A binder to this site has a mixed surface to satisfy: helices that set greasy side chains among acidic and small polar ones, bordered by strands and loops whose backbone offers hydrogen bonds. Burying the nonpolar patches is rewarding only if the polar groups beside them keep suitable partners. The target is a phage replisome organizer N-terminal domain-containing protein from Phascolarctobacterium, and the binder is a nanobody. Every structure and binding effect described here is computed, not measured.

Target: MKDEKIHLVLHPDFFKQLKVKKMLRLPYGDKYLVIYIKMMLLAGKNDGYLKYDCKQEEFVEYLSLDLDESTNMVAEVLTFLLTNELAETHGKTAYLNGATYIGDNICSKETENKQ

Starting nanobody: QVQLQESGGGLVQAGGSLRLSCAASGSTGPIYRMGWYRQAPGKEREFVAGITRTLVTNYADSVKGRFTISRDNAKNTVYLQMNSLKPEDTAVYYCAVYQIGVSSSSSSDDLLSEYWGQGTQVTVSS

Computed backbone of the complex, before any changes:
Amino acid sequence: MKDEKIHLVLHPDFFKQLKVKKMLRLPYGDKYLVIYIKMMLLAGKNDGYLKYDCKQEEFVEYLSLDLDESTNMVAEVLTFLLTNELAETHGKTAYLNGATYIGDNICSKETENKQ
Amino acid sequence: QVQLQESGGGLVQAGGSLRLSCAASGSTGPIYRMGWYRQAPGKEREFVAGITRTLVTNYADSVKGRFTISRDNAKNTVYLQMNSLKPEDTAVYYCAVYQIGVSSSSSSDDLLSEYWGQGTQVTVSS
């Protein structure tokens, strides 16, 4: 089995982004951020995509179960991300634009060779 | 397909009030968020107010305390009560509604369905 671990990377200026500040000013904005981070962590397992093999009307329900969050909150967070260009859709998938990931196994040899 | 019918715009003197309405019809699923945006001549469209399906509201700083958004989930209708109107509130006001993961007969729709009204003019004279 592949033993790869994927880590979400947040830049030190993450909270200085206008879209993140806008999110945190909303009622329940801290909950929006928690859900957004959960979404980014989940999407890291699939190259930045949130994807389910399901009918389109079941997407939010499947995602809410994976996140252990209410469907209303998940739908609101996803709407915020999509309307603020923090995410984009392609059919039944959502790609999270702002997330950066690193893998332990991929970077070690390249870093060693360059030094 | 969701269709939006806006009403309630017009001309009013500064300090006056108007109430905008936007009725959404043709929906085949829940509407999670409804809101109002506005665009003055020569300016970009800006957010005014939004309301979730669970009636949680948020407002632009420029309208807090003067405008109140509400919605009737049974009628899929959103309202904007605008009090203490100022000349700088003059703009075309647009209703927007959002759905996520709603099945469509076309079956090619993206997860986000975004619908906009045609706009209603609000003019505040000094």

Numbering runs sequentially along each chain, without an antibody scheme. Mutations are always in the binder, and each variant is compared with the template, the best design so far.

The I100N and L111R variant is predicted to engage the target far less strongly than the template. In CDR3, I100 packs against target V60 and L78, while L111 rests on target F59, K92 and T93. The variant has no reliable pose, so its contacts are unknown, but polar replacements plausibly forfeit hydrophobic burial.

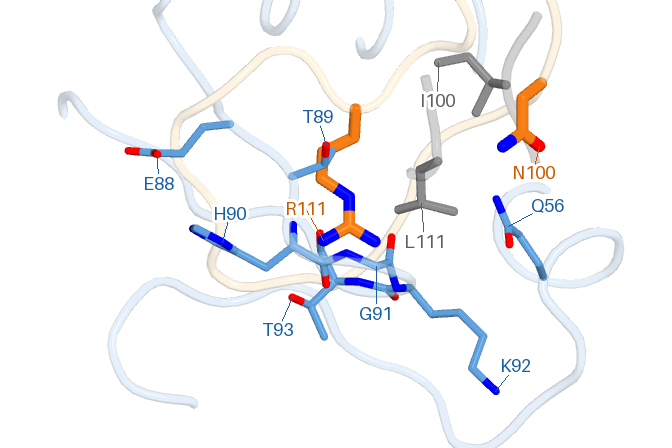
I100N and L111R overlaid on the template pose near target Q56, K92 and T93, with old side chains gray, new ones orange and target residues blue. Here and below, any dashes link polar atoms that lie close in one sampled model; some don't hold up in repeat predictions, and the text doesn't count them.

With Y32F and Y98E, the modelled association deteriorates sharply, leaving no dependable pose. Binder Y32 in CDR1 lies against target A75, and Y98 in CDR3 covers target T79 and T83. Losing a hydroxyl is chemically milder than trading a ring for a carboxylate, although this pair cannot separate their effects.

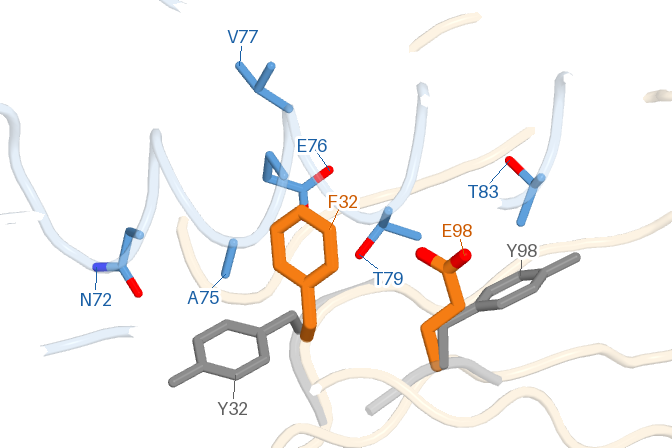
Y32F and Y98E overlaid on the template pose, with target A75, T79 and T83.

Calculations indicate that Y32M with D110L strongly disfavors complex formation. Methionine replaces the ring beside target A75. In CDR3, D110 hydrogen-bonds to target T89 and, through its backbone, to Q56. No convincing pose emerges, perhaps because a leucine side chain cannot accept hydrogen bonds.

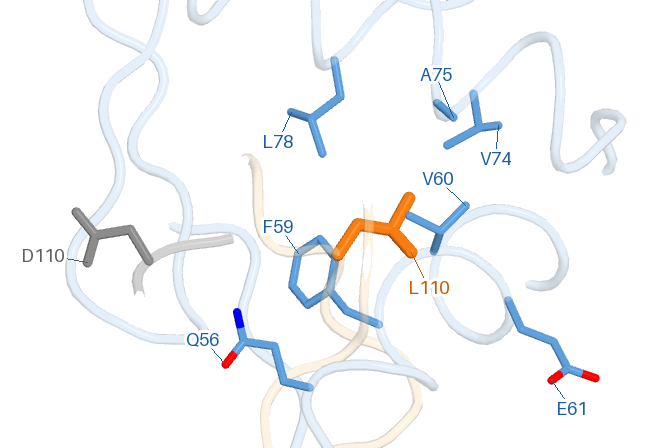
D110L overlaid on the template pose, with target Q56, F59 and V60.

For R53L with I100E, the prediction is much poorer binding, without a settled pose. R53 in CDR2 only grazes target N72 and E76, so suspicion falls on placing a charge where I100 meets the nonpolar V60 and L78.

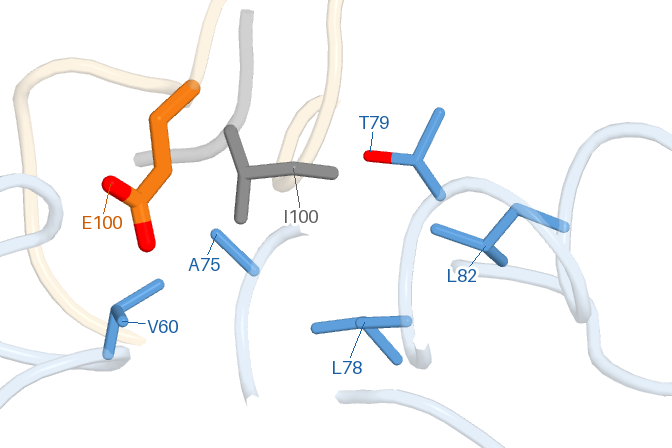
I100E overlaid on the template pose, with target V60, A75 and L78.

In silico, T54K with S103Q should greatly lower affinity. T54 in CDR2 packs against target N72, and S103 in CDR3 brushes target E57. Both replacements are longer and might crowd the interface, but with no trustworthy pose the cause stays open.

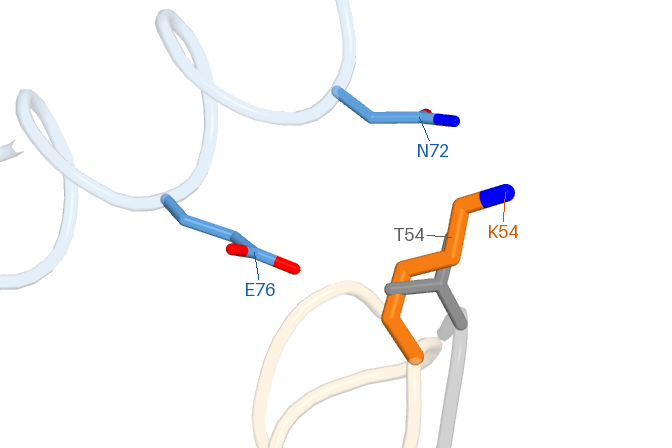
T54K beside target N72 and E76.

Introducing S103R and D110K greatly decreases predicted affinity and leaves the pose undetermined. Arginine might seem a natural partner for target E57, but any benefit goes unseen alongside a charge reversal at 110, which removes the carboxylate that suits target T89.

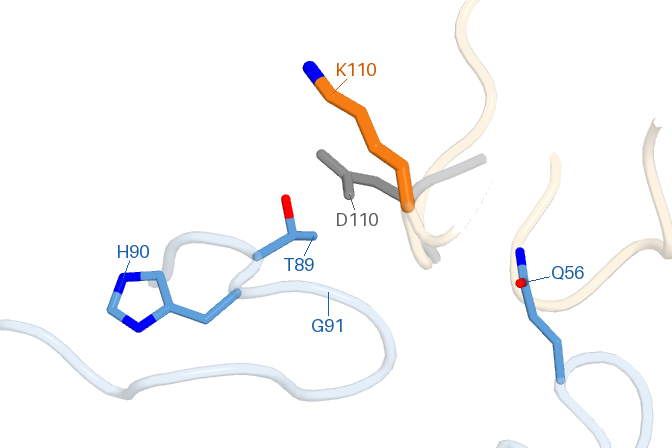
D110K beside target Q56, T89 and G91.

The R33D and V102K variant is expected to engage the target less strongly than the template. R33 in CDR1 lightly touches target Y32 and E76, whereas D33 puts a negative charge near E76, suggesting repulsion. In CDR3, position 102 merely trades a glancing contact with target Q56 for one with E57.

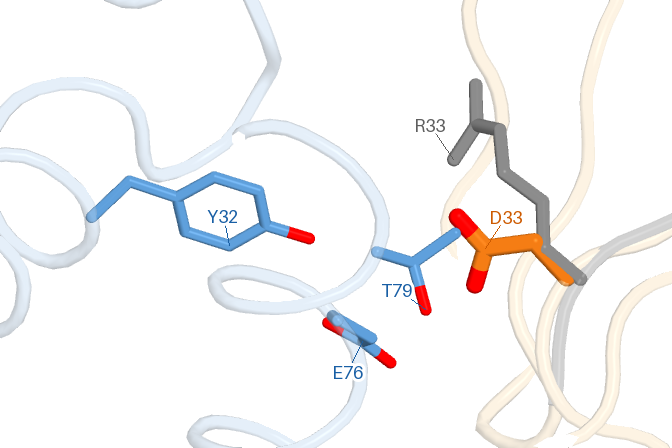
R33D beside target Y32, E76 and T79.

With R53N and I100N, the computed association falls steeply, and no firm pose is found. R53 has only its light touch on target N72 and E76 to lose. Every polar substitution at 100 has now accompanied a large loss, which suggests, without isolating it, that target V60 and L78 need a hydrophobic partner.

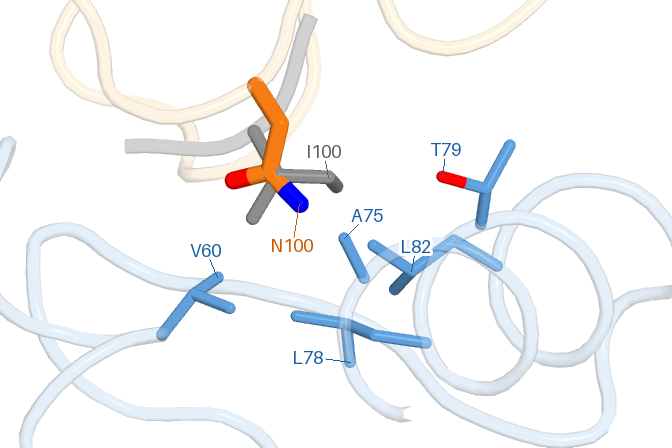
I100N beside target V60, L78 and L82.

Calculations suggest that D109L with D110Y heavily disfavors the complex. D109 skims target Q56 and G91, next to the hydrogen bonds of D110. The variant cannot be placed with confidence; bulky, uncharged side chains probably suit this polar edge poorly.

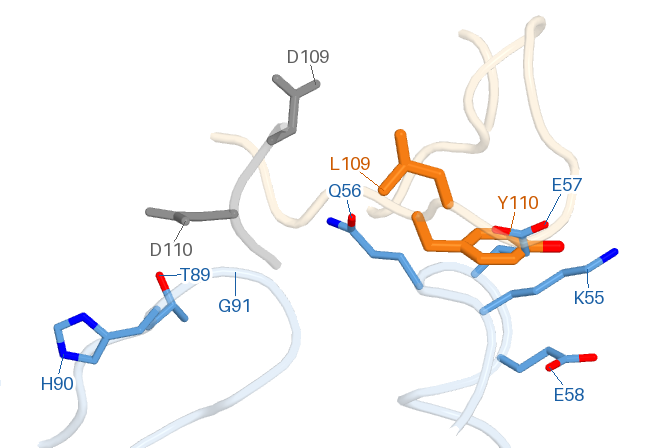
D109L and D110Y overlaid on the template pose, with target Q56, T89 and G91.

For T54S with V56I, both in CDR2, the forecast is improved binding. Where T54 packs on target N72, S54 hydrogen-bonds to E76 through side chain and backbone. I56 keeps valine's contacts with target P27 and Y28 and reaches target Y32. Binder T52 and the R53 backbone also gain hydrogen bonds to E76, and binder R33 settles against T79. The loop appears better seated around the carboxylate, though neither mutation can claim sole credit. Both enter the template.

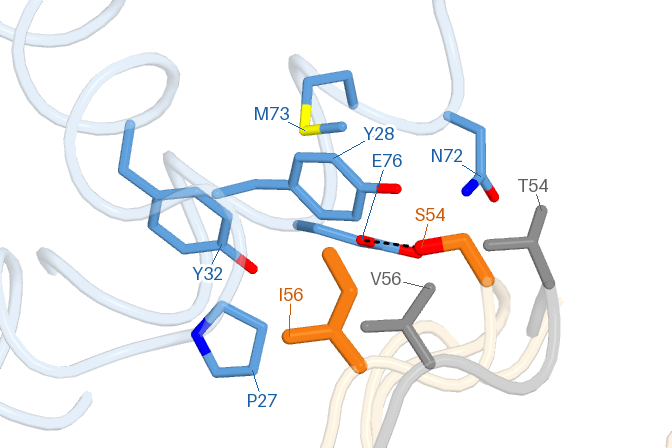
T54S and V56I with target P27, Y28, Y32, N72 and E76.

In silico, T28S with T52M should raise affinity. Position 28 in CDR1 makes no lasting contact before or after. In CDR2, M52 gives up threonine's hydrogen bond to target E76 but still packs there and extends to F80. That added burial may outweigh both this loss and that of the backbone hydrogen bond between binder G101 and target E57. Both mutations are carried forward.

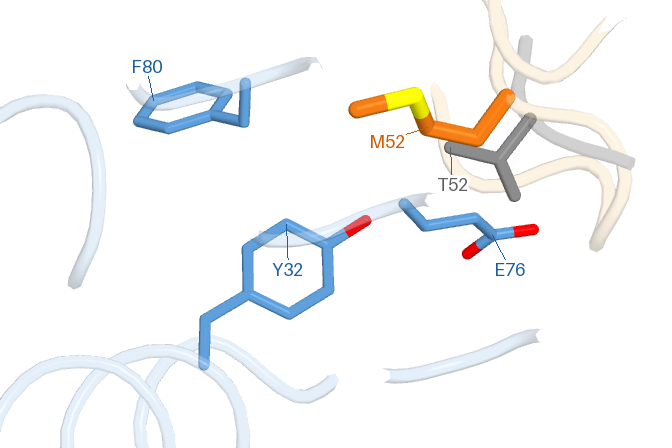
T52M beside target Y32, E76 and F80.

Introducing R33N and L112H sharply decreases predicted affinity, with no credible pose. In the template, R33 packs on target T79 and T83, and L112 in CDR3 on target L82. The shorter asparagine and more polar histidine probably cover these helical surfaces less well.

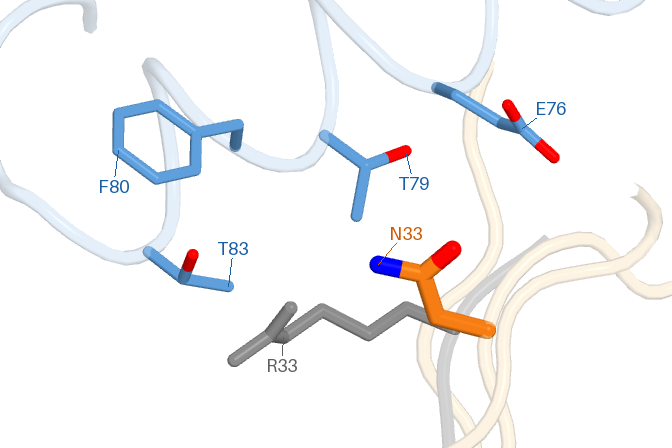
R33N beside target E76, T79 and T83.

The S103T and L111P variant is predicted to engage the target far more weakly than the template. S103 now hydrogen-bonds to target E57, while L111 packs on F59 and pairs its backbone with that of G91. The new pose is unresolved, but proline lacks an amide hydrogen and constrains the chain, which could disrupt that pairing.

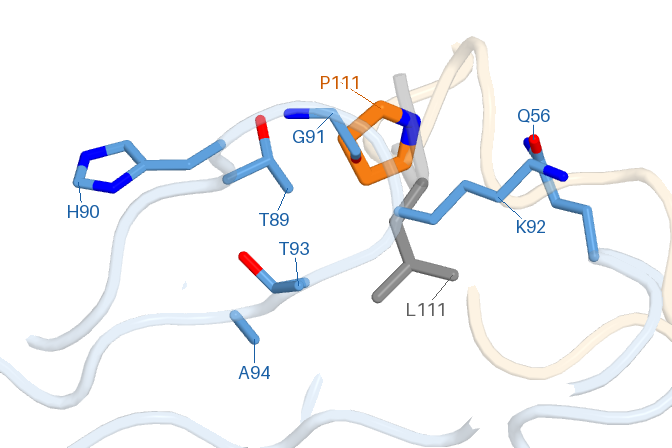
L111P overlaid on the template pose, with target G91, K92 and T93.

With T57V and D110R, the modelled association deteriorates. Position 57 in CDR2 stays peripheral, grazing target L26 and now P27. R110 keeps the backbone hydrogen bond to target Q56 but loses aspartate's bonding and packing with T89, a likely cost. Binder I56 also leaves target Y32, and the restored bond between binder G101 and target E57 does not compensate.

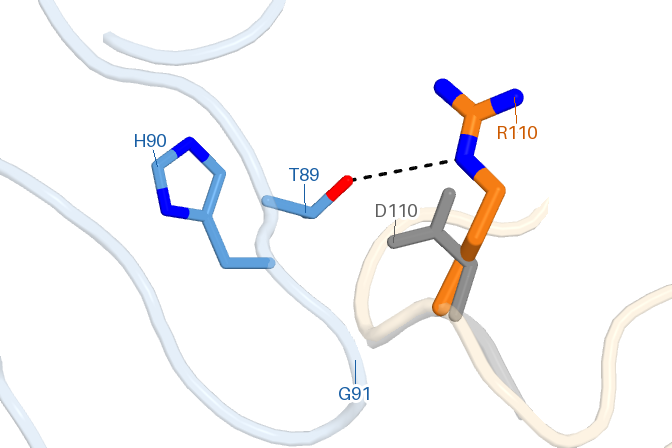
D110R beside target T89, H90 and G91.

Calculations indicate that Y32Q with R33L favors complex formation. Binder Q32 keeps the contact with target A75 and adds T79. L33 packs on target T79 and T83 as arginine does, perhaps covering their methyl groups without the cost of desolvating a charge. The gain comes although binder S54 loses its backbone bond to E76 and I56 slips from target Y28 and Y32, so contacts explain it only partly. Both mutations join the template.

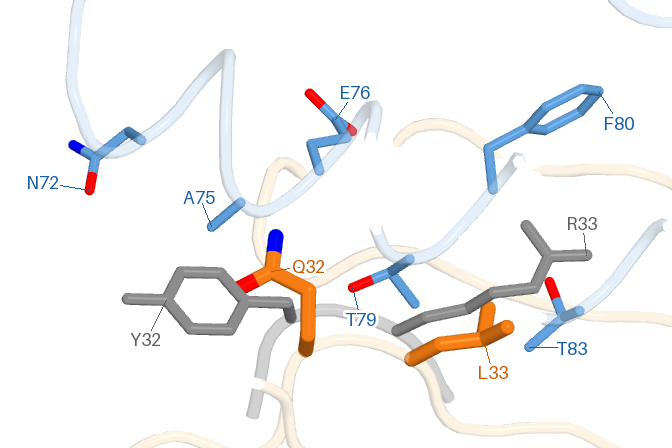
Y32Q and R33L with target A75, E76, T79 and T83.

This design, carrying T28S, Y32Q, R33L, T52M, T54S and V56I, is the best overall, with a confidently modelled interface and much stronger predicted binding than the starting nanobody.

Final nanobody: QVQLQESGGGLVQAGGSLRLSCAASGSSGPIQLMGWYRQAPGKEREFVAGIMRSLITNYADSVKGRFTISRDNAKNTVYLQMNSLKPEDTAVYYCAVYQIGVSSSSSSDDLLSEYWGQGTQVTVSS

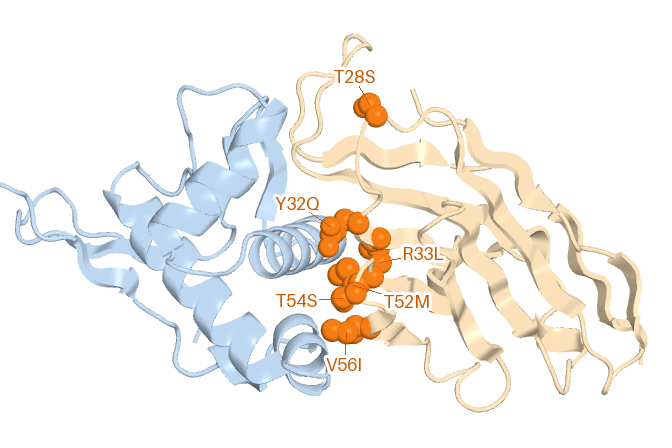
The final complex, with the target pale blue, the binder pale orange and side chains that differ from the start as orange spheres.

Since all mutations come in pairs, preferences at single positions remain inferences. The predictions favor keeping CDR3 intact, with Y98 on target T83 and hydrophobic side chains at 100 against V60 and L78, at 111 against F59, and at 112 against L82. They favor aspartate at 110 beside target T89 and G91, with the backbones of binder 109 and 111 free to pair with target K92 and G91.

In CDR1 and CDR2, they favor glutamine at 32 and leucine at 33 along target A75, T79 and T83, a long nonpolar side chain at 52 reaching F80, a small hydrogen-bond donor at 54 for E76, and isoleucine at 56 against P27. They disfavor polar or charged replacements for the CDR3 hydrophobes, proline at 111, basic or hydrophobic residues at 110, and an acid at 33 facing target E76.